# Substitutions in a nanobody modelled against a GIY-YIG domain-containing protein

The target was a GIY-YIG domain-containing protein: MYYVYFLKSIKDGKLYIGSTPDLKKRFRQHQQGQSKATKSRRPFKLIYYEAYSHKDDAKAREKFYKTGWGKNHMNKHLPKTLLS

The starting nanobody, numbered sequentially along its chain, was: EVQVVESGGGLVQPGGSLRLSCAASGFTLSSDDVILGWYRQAPGNQHERVAIIYLGGDTEYPDSVKGRFTISRDNAKNTGYLQMNSLKSEDTAVYYCAAWVITENNRIYWGQGTQVTVSS

In silico complex, binder last:
Amino acid sequence: MYYVYFLKSIKDGKLYIGSTPDLKKRFRQHQQGQSKATKSRRPFKLIYYEAYSHKDDAKAREKFYKTGWGKNHMNKHLPKTLLS
Amino acid sequence: EVQVVESGGGLVQPGGSLRLSCAASGFTLSSDDVILGWYRQAPGNQHERVAIIYLGGDTEYPDSVKGRFTISRDNAKNTGYLQMNSLKSEDTAVYYCAAWVITENNRIYWGQGTQVTVSS
């Protein structure tokens, strides 16, 4: 399985969106400071993920969520999740 | 039962030192799984984070306590610590430890708090 996931920074309240074949491992890597993009924004909550059987579908979905259309979609369909 | 319990607070003179303890039960304080933090609240003020130790062991402190406070953990004793040196009257507050267990997504365990009073 391949995952698209949302991390919410406790420090700044903003999202980080990524994809991975191993969600538990990748989340630990972020919390351990192994990603420059997220190190200064720790700690994070894992607030949402989607699972896909094919890597390319997960990558396309990650790309979608990083667009203005994707942000509109998440705000419409995940309002309580994004406030968590 | 899963909890953290603070101890080691008390009355101390300006310039003195205290060591707070945060004893965990019902889970293991693991550097691979638990983020540990210390927070304080004085009457009429918001909670202020005074120390955090992230996964991987790196630490962070606000300027108000940097160089005076040190967070640590002893995994063998299942206990976190806050060493507070060169205490000032401004450090008077209730101190709370918080443990974030990342395998239990969005679960933070807060202690009951321990009073620290810095007074002549």
């Amino acid at each position: 399985m391949y995952y698209v996931y949302f991390l919410k920074s406790i420090k700044d309240g903003k999202l980080y969106i990524g994809s991975t074949p191993d969600l538990k491992k990748r989340f630990r890597q972020h919390q351990q400071g192994q990603s420059k993009a997220t190190k200064s924004r720790r700690p994070f909550k894992l607030i949402y993920y989607e699972a896909y059987s094919h890597k390319d579908d997960a990558k396309a979905r990650e790309k979608f969520y990083k667009t203005g259309w994707g942000k509109n979609h998440m705000n419409k369909h995940l309002p309580k999740t994004l406030l968590s | 039962e899963v909890q953290v319990v603070e101890s080691g607070g008390g009355l101390v003179q300006p310039g003195g030192s205290l060591r707070l303890s945060c004893a965990a039960s019902g889970f293991t304080l693991s550097s691979d799984d638990v983020i540990l933090g210390w927070y304080r609240q004085a009457p009429g003020n918001q909670h202020e984070r005074v120390a955090i130790i992230y996964l991987g062991g790196d630490t962070e402190y606000p300027d108000s306590v940097k160089g005076r406070f040190t967070i640590s953990r002893d995994n063998a004793k299942n206990t976190g610590y806050l060493q507070m040196n060169s205490l000032k009257s401004e450090d008077t507050a209730v101190y709370y430890c918080a443990a974030w267990v990342i395998t239990e997504n969005n679960r933070i365990y807060w202690g009951q708090g321990t009073q620290v009073t810095v007074s002549s």

All structures were generated by a model, and every effect on binding was predicted from them rather than measured.

## I102D

The first candidate placed aspartate at Ile102 in the binder's CDR3, which grazed Phe27, Arg28 and Gln31 on a target helix. The change was computed to be unfavorable, and the starting design remained the parent, the best design so far. No reliable complex emerged. A carboxylate beside the target's Phe27 may have cost more in desolvation than nearby Arg28 could repay.

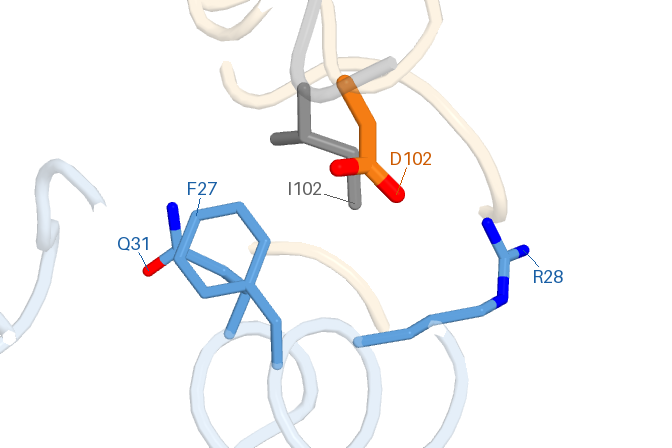
I102D near target Phe27, Arg28 and Gln31, with the old side chain in gray, the new one in orange and target residues in blue. Here and below, any dashes link polar atoms that lie close in one sampled model; some don't hold up in repeat predictions, and the text doesn't count them.

## I35H+Y54E

Ile35 in CDR1 lightly contacted target Gln31 and Pro43, while Tyr54 in CDR2 lay against target Arg42 and hydrogen-bonded to its backbone. Replacing both was expected to hurt, and the parent was kept. The model could not place this candidate with confidence. Glutamate could in principle pair with arginine, but the loss of nonpolar surface at either position may have mattered more.

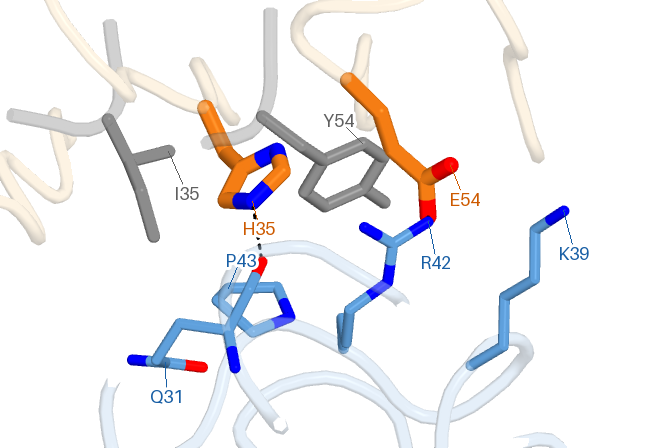
I35H+Y54E with target Gln31, Lys39, Arg42 and Pro43.

## N106L

Asn106 in CDR3, which rested against target Lys45, became leucine. By the model, this candidate was more likely to bind, and it became the parent.

Leu106 contacted target Ile10, Pro43, Phe44 and Lys45, and the binder's Asn105 gained a hydrogen bond to the backbone of target Leu46. Elsewhere in the binder, Tyr54 lost its hydrogen bond and Trp100 lost contact with target Ile10 and Lys45. Better coverage of a largely nonpolar patch, together with the new hydrogen bond, probably outweighed those losses in this version of the loop.

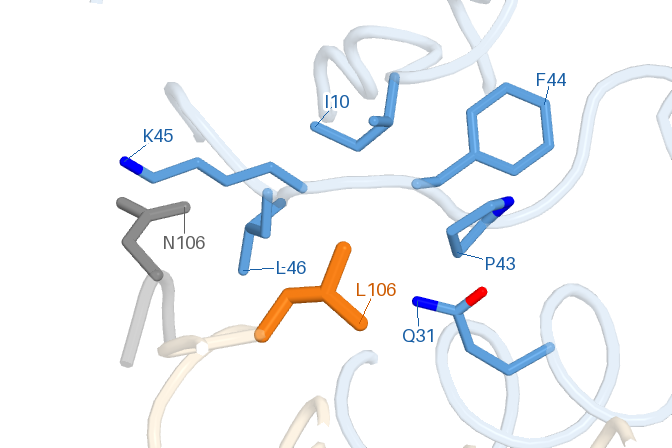
N106L with target Ile10, Pro43, Phe44, Lys45 and Leu46.

## W100V

Valine replaced Trp100 in CDR3, which had no persistent target contact in the new parent. The change was expected to hurt and was not adopted. The binding mode became uncertain, and direct contacts did not explain why. The large indole may have supported this form of CDR3 from within the binder.

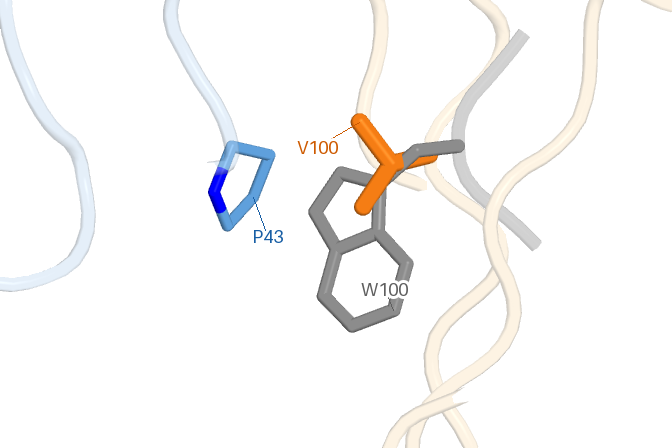
W100V beside target Pro43.

## W100E+L106M

This candidate put glutamate at the binder's Trp100, still without a stable target partner, and methionine at Leu106, which covered target Ile10, Pro43, Phe44 and Lys45. The pair was computed to be unfavorable, so the parent stood. The model found no dependable arrangement of the two proteins. A charge near a nonpolar patch or the greater flexibility of methionine could each have been responsible.

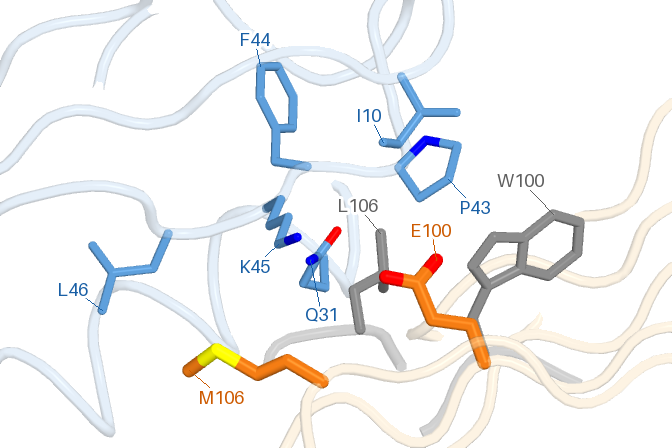
W100E+L106M laid onto the parent's pose, with target Ile10, Pro43, Phe44 and Lys45.

## I102L+N105S

Two CDR3 residues were changed: Ile102, which lay against target Phe27 and Gln31, and Asn105, which contacted target Lys45 and Leu46 and hydrogen-bonded to the latter's backbone. The model made this candidate far less likely to bind, and it was set aside. Its placement on the target was unresolved. Serine may have been too short to keep the asparagine's contacts, although leucine's different branching could also have disturbed the loop.

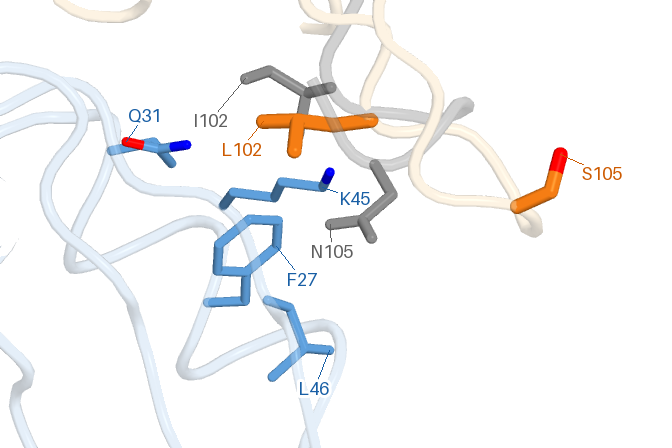
I102L+N105S with target Phe27, Gln31, Lys45 and Leu46.

## L106G+I108V

Glycine replaced the binder's Leu106, removing the side chain that met target Ile10, Pro43, Phe44 and Lys45. Valine replaced Ile108, a CDR3 residue with no consistent target contact. Together the changes were expected to help, and both were carried forward.

Gly106 only brushed target Phe27, Phe44 and Lys45, and Val108 made no lasting contact. The gains lay elsewhere in the binder: Ile35 and Ile52 settled against target Pro43, and Tyr54 recovered its hydrogen bond to the backbone of target Arg42, although Asn105 lost its bond to target Leu46. A less bulky CDR3 may have let the other loops seat more closely, but neither change was tested alone.

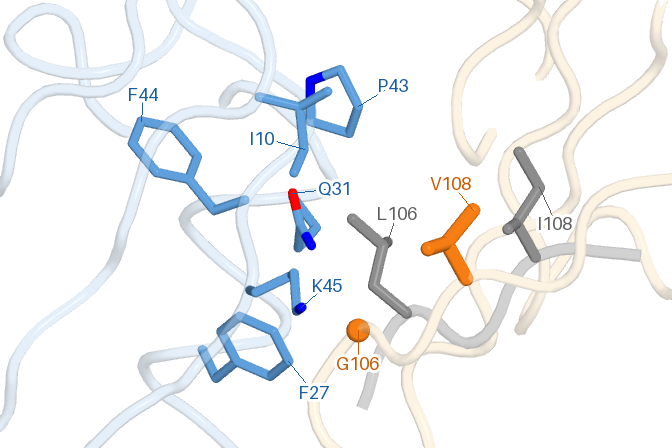
L106G+I108V with target Ile10, Phe27, Pro43, Phe44 and Lys45.

## W100V+I102G

In this parent, the binder's Trp100 contacted target Ile10 and Pro43, and its Ile102 contacted target Phe27 and Gln31. Reducing them to valine and glycine was computed to be favorable, and the candidate became the parent.

Val100 kept both nonpolar contacts with a much smaller side chain. Gly102 only skimmed target Phe27, and the backbone of the binder's Asp32 lost a hydrogen bond to target Arg28, so the contacts offered no clear source of the gain. Since W100V alone had been unfavorable earlier, its effect probably depended on the surrounding loop, or Gly102 supplied the benefit.

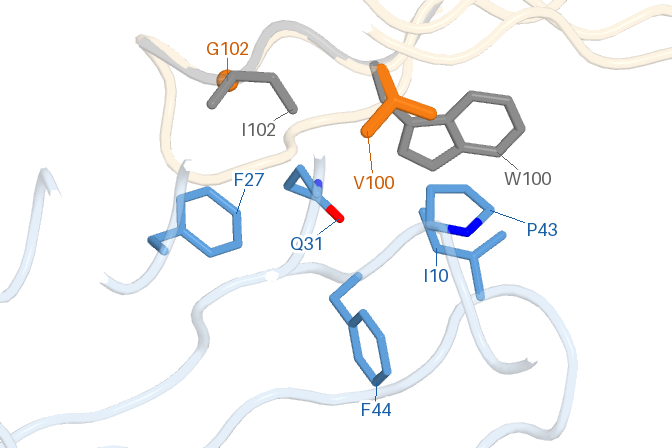
W100V+I102G with target Ile10, Phe27, Gln31 and Pro43.

## Y54R+G106I

Arginine replaced the binder's Tyr54, which leaned on target Arg42 and bonded to its backbone. Isoleucine replaced Gly106, which made glancing contact with target Ile10, Phe27, Phe44 and Lys45. The combination was expected to hurt greatly and was dropped. No trustworthy complex was obtained. Repulsion between the two arginines and crowding at binder position 106 were both plausible causes.

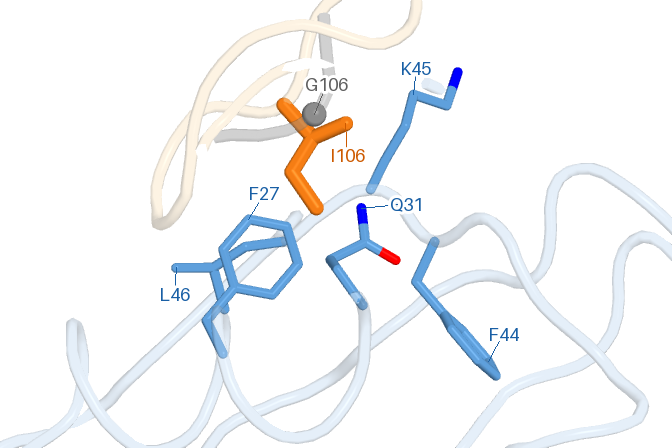
G106I, from the candidate laid onto the parent's pose, with target Phe27, Gln31, Phe44, Lys45 and Leu46.

## G106L

Leucine was restored at the binder's Gly106, on the edge of target Ile10, Phe27, Phe44 and Lys45. This single change was computed to be strongly unfavorable, and glycine stayed. The model no longer settled on a binding mode. Leucine had been favorable in place of asparagine, but binder positions 100, 102 and 108 had since changed, and the remodelled loop may have left it no room.

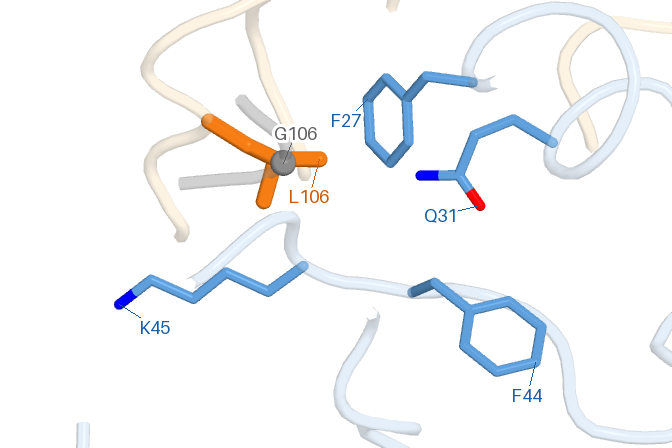
G106L with target Phe27, Gln31, Phe44 and Lys45.

## G106V

Valine, a shorter nonpolar residue, was tried at the binder's Gly106, which sat loosely against the same target patch. Binding was much less likely by the model, and the parent was retained. The candidate had no well-defined position on the target. Even this side chain may have been too large for the current loop, or its branching may have prevented a backbone conformation open to glycine.

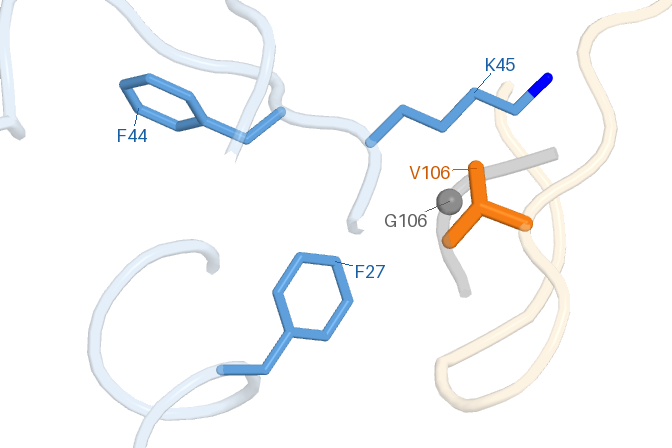
G106V with target Phe27, Phe44 and Lys45.

## D33F+L55A

Asp33 in CDR1 formed a salt bridge with target Arg28, and Leu55 in CDR2 rested on target Gln31 and Gln32. Changing them to phenylalanine and alanine was computed to be highly unfavorable, and neither change was kept.

Phe33 still lay against target Arg28 but could not pair with its charge, while Ala55 made no sustained contact. The candidate thus gave up two interactions with the same helix, which probably explained the result, although their shares could not be separated.

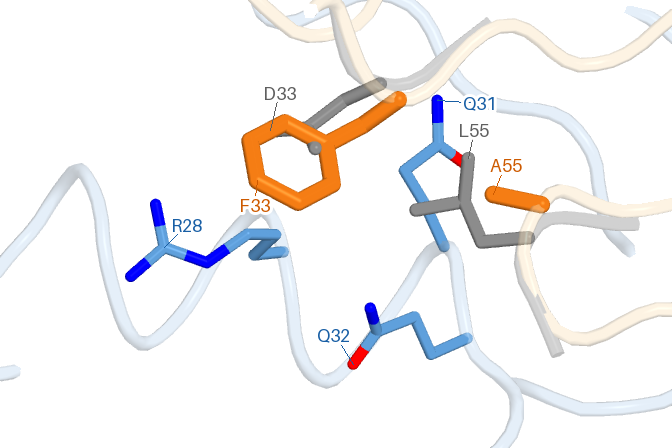
D33F+L55A with target Arg28, Gln31 and Gln32.

## N105W

Tryptophan replaced the binder's Asn105, which in this parent contacted target Leu46 and shared a backbone-to-backbone hydrogen bond with it. The change was expected to help, and it was carried forward.

Trp105 preserved that bond, which required no particular side chain, and spread across target Leu23, Lys24, Phe27 and Leu46. The broad indole probably suited this surface between helix and strand, where two leucines, an aromatic ring and the aliphatic part of a lysine offered more nonpolar area than asparagine could cover.

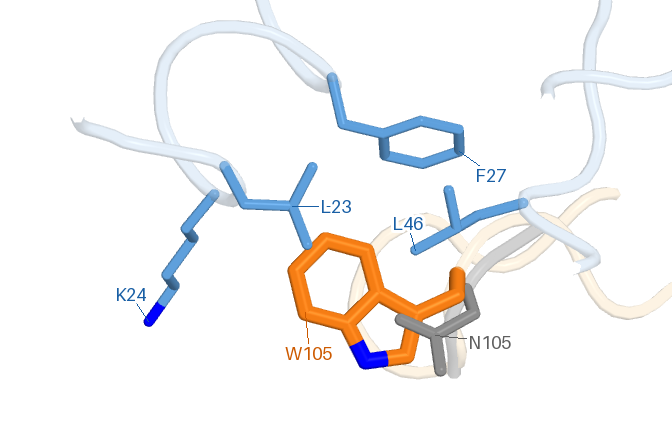
N105W with target Leu23, Lys24, Phe27 and Leu46.

## Y54G

The binder's Tyr54, which lay along target Arg42, was reduced to glycine. By the model, the candidate was far less likely to bind, and tyrosine was retained. The complex could not be modelled reliably. Losing the ring probably removed a flat surface for the arginine to rest on, and glycine may also have loosened CDR2.

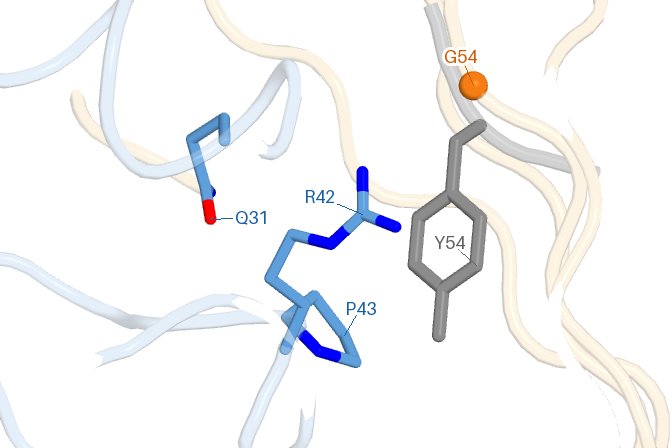
Y54G with target Gln31, Arg42 and Pro43.

## G102Y

Tyrosine was introduced at the binder's Gly102, which had only marginal contact with target Phe27. The change was computed to be roughly neutral, so the parent was kept.

Tyr102 lay against target Phe27 and Arg28 and hydrogen-bonded to the backbone of target Lys24. The binder's Asp32 regained its backbone hydrogen bond to target Arg28, but Asp33 lost its salt bridge to that residue. The added contacts and the lost charge pair may have approximately cancelled.

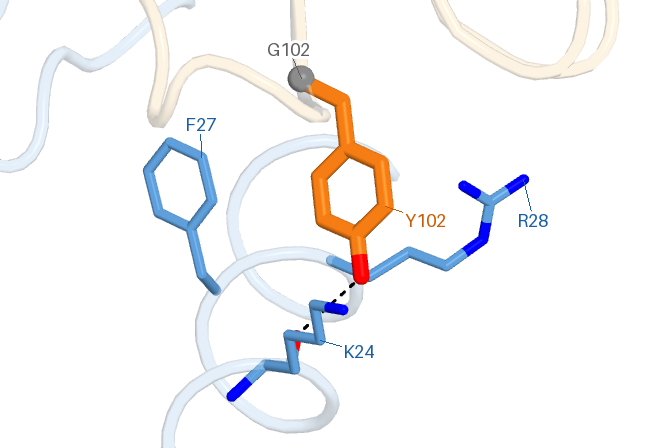
G102Y with target Lys24, Phe27 and Arg28.

## G106Q

Glutamine, a flexible polar residue, replaced the binder's Gly106, which lightly touched target Ile10, Phe27, Gln31, Phe44 and Lys45. This was expected to hurt severely, and the parent stood. The model again gave no convincing placement. Polar and nonpolar replacements had fared alike in the remodelled loop, suggesting a constraint of space or backbone shape.

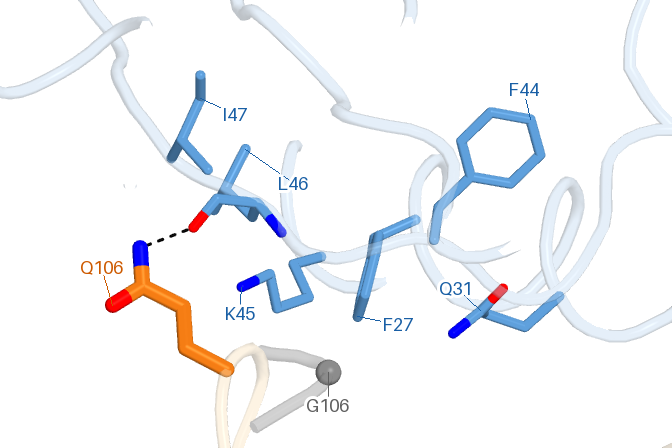
G106Q with target Phe27, Gln31, Phe44, Lys45, Leu46 and Ile47.

## Final design: W100V+I102G+N105W+N106G+I108V

The best design was the N105W candidate, whose five accumulated changes all lay in CDR3. By the model it was far more likely to bind than the starting nanobody, and its interface was predicted with confidence.

Its sequence was: EVQVVESGGGLVQPGGSLRLSCAASGFTLSSDDVILGWYRQAPGNQHERVAIIYLGGDTEYPDSVKGRFTISRDNAKNTGYLQMNSLKSEDTAVYYCAAVVGTEWGRVYWGQGTQVTVSS

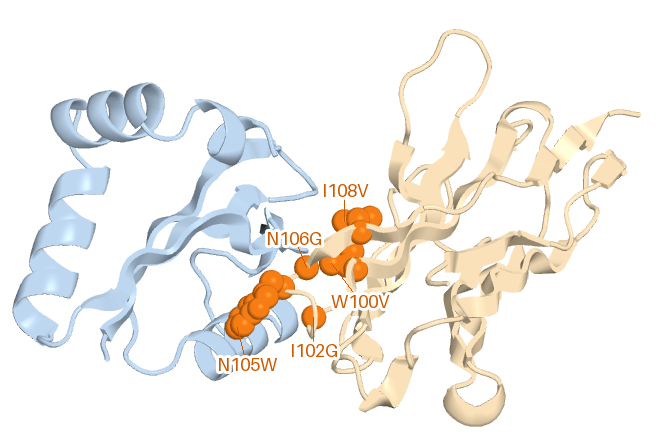
The final complex, with the target in pale blue, the binder in pale orange and side chains that differ from the start as orange spheres.

## What the predictions favored

Along the target's helix, the predictions favored a large aromatic residue at binder position 105, covering target Leu23, Lys24 and Phe27 and reaching Leu46 on the adjacent strand, with which it also shared a backbone hydrogen bond. They favored keeping the binder's acidic Asp33 opposite target Arg28 and its aliphatic Leu55 against target Gln31 and Gln32, although these two were only tested together.

At the target's loops, the preferred binder held Arg42 with an aromatic ring at position 54, a salt bridge from Asp58 and a hydrogen bond from framework Arg49 to the target backbone. Arg49 also sat near the like-charged target Lys11, a possible cost that went untested. Aliphatic binder residues covered the nonpolar surface, with Ile35, Ile52 and Val100 on target Pro43, and Val100 and Val108 on target Ile10.

Around Trp105, the predictions favored small CDR3 residues, above all glycine at 106 once positions 100, 102 and 108 had been reduced. Position 102 accepted glycine or tyrosine about equally. The changes to avoid were adding a side chain at 106 in that loop, removing the ring at 54, placing aspartate at 102, and giving up the Asp33 and Leu55 contacts together.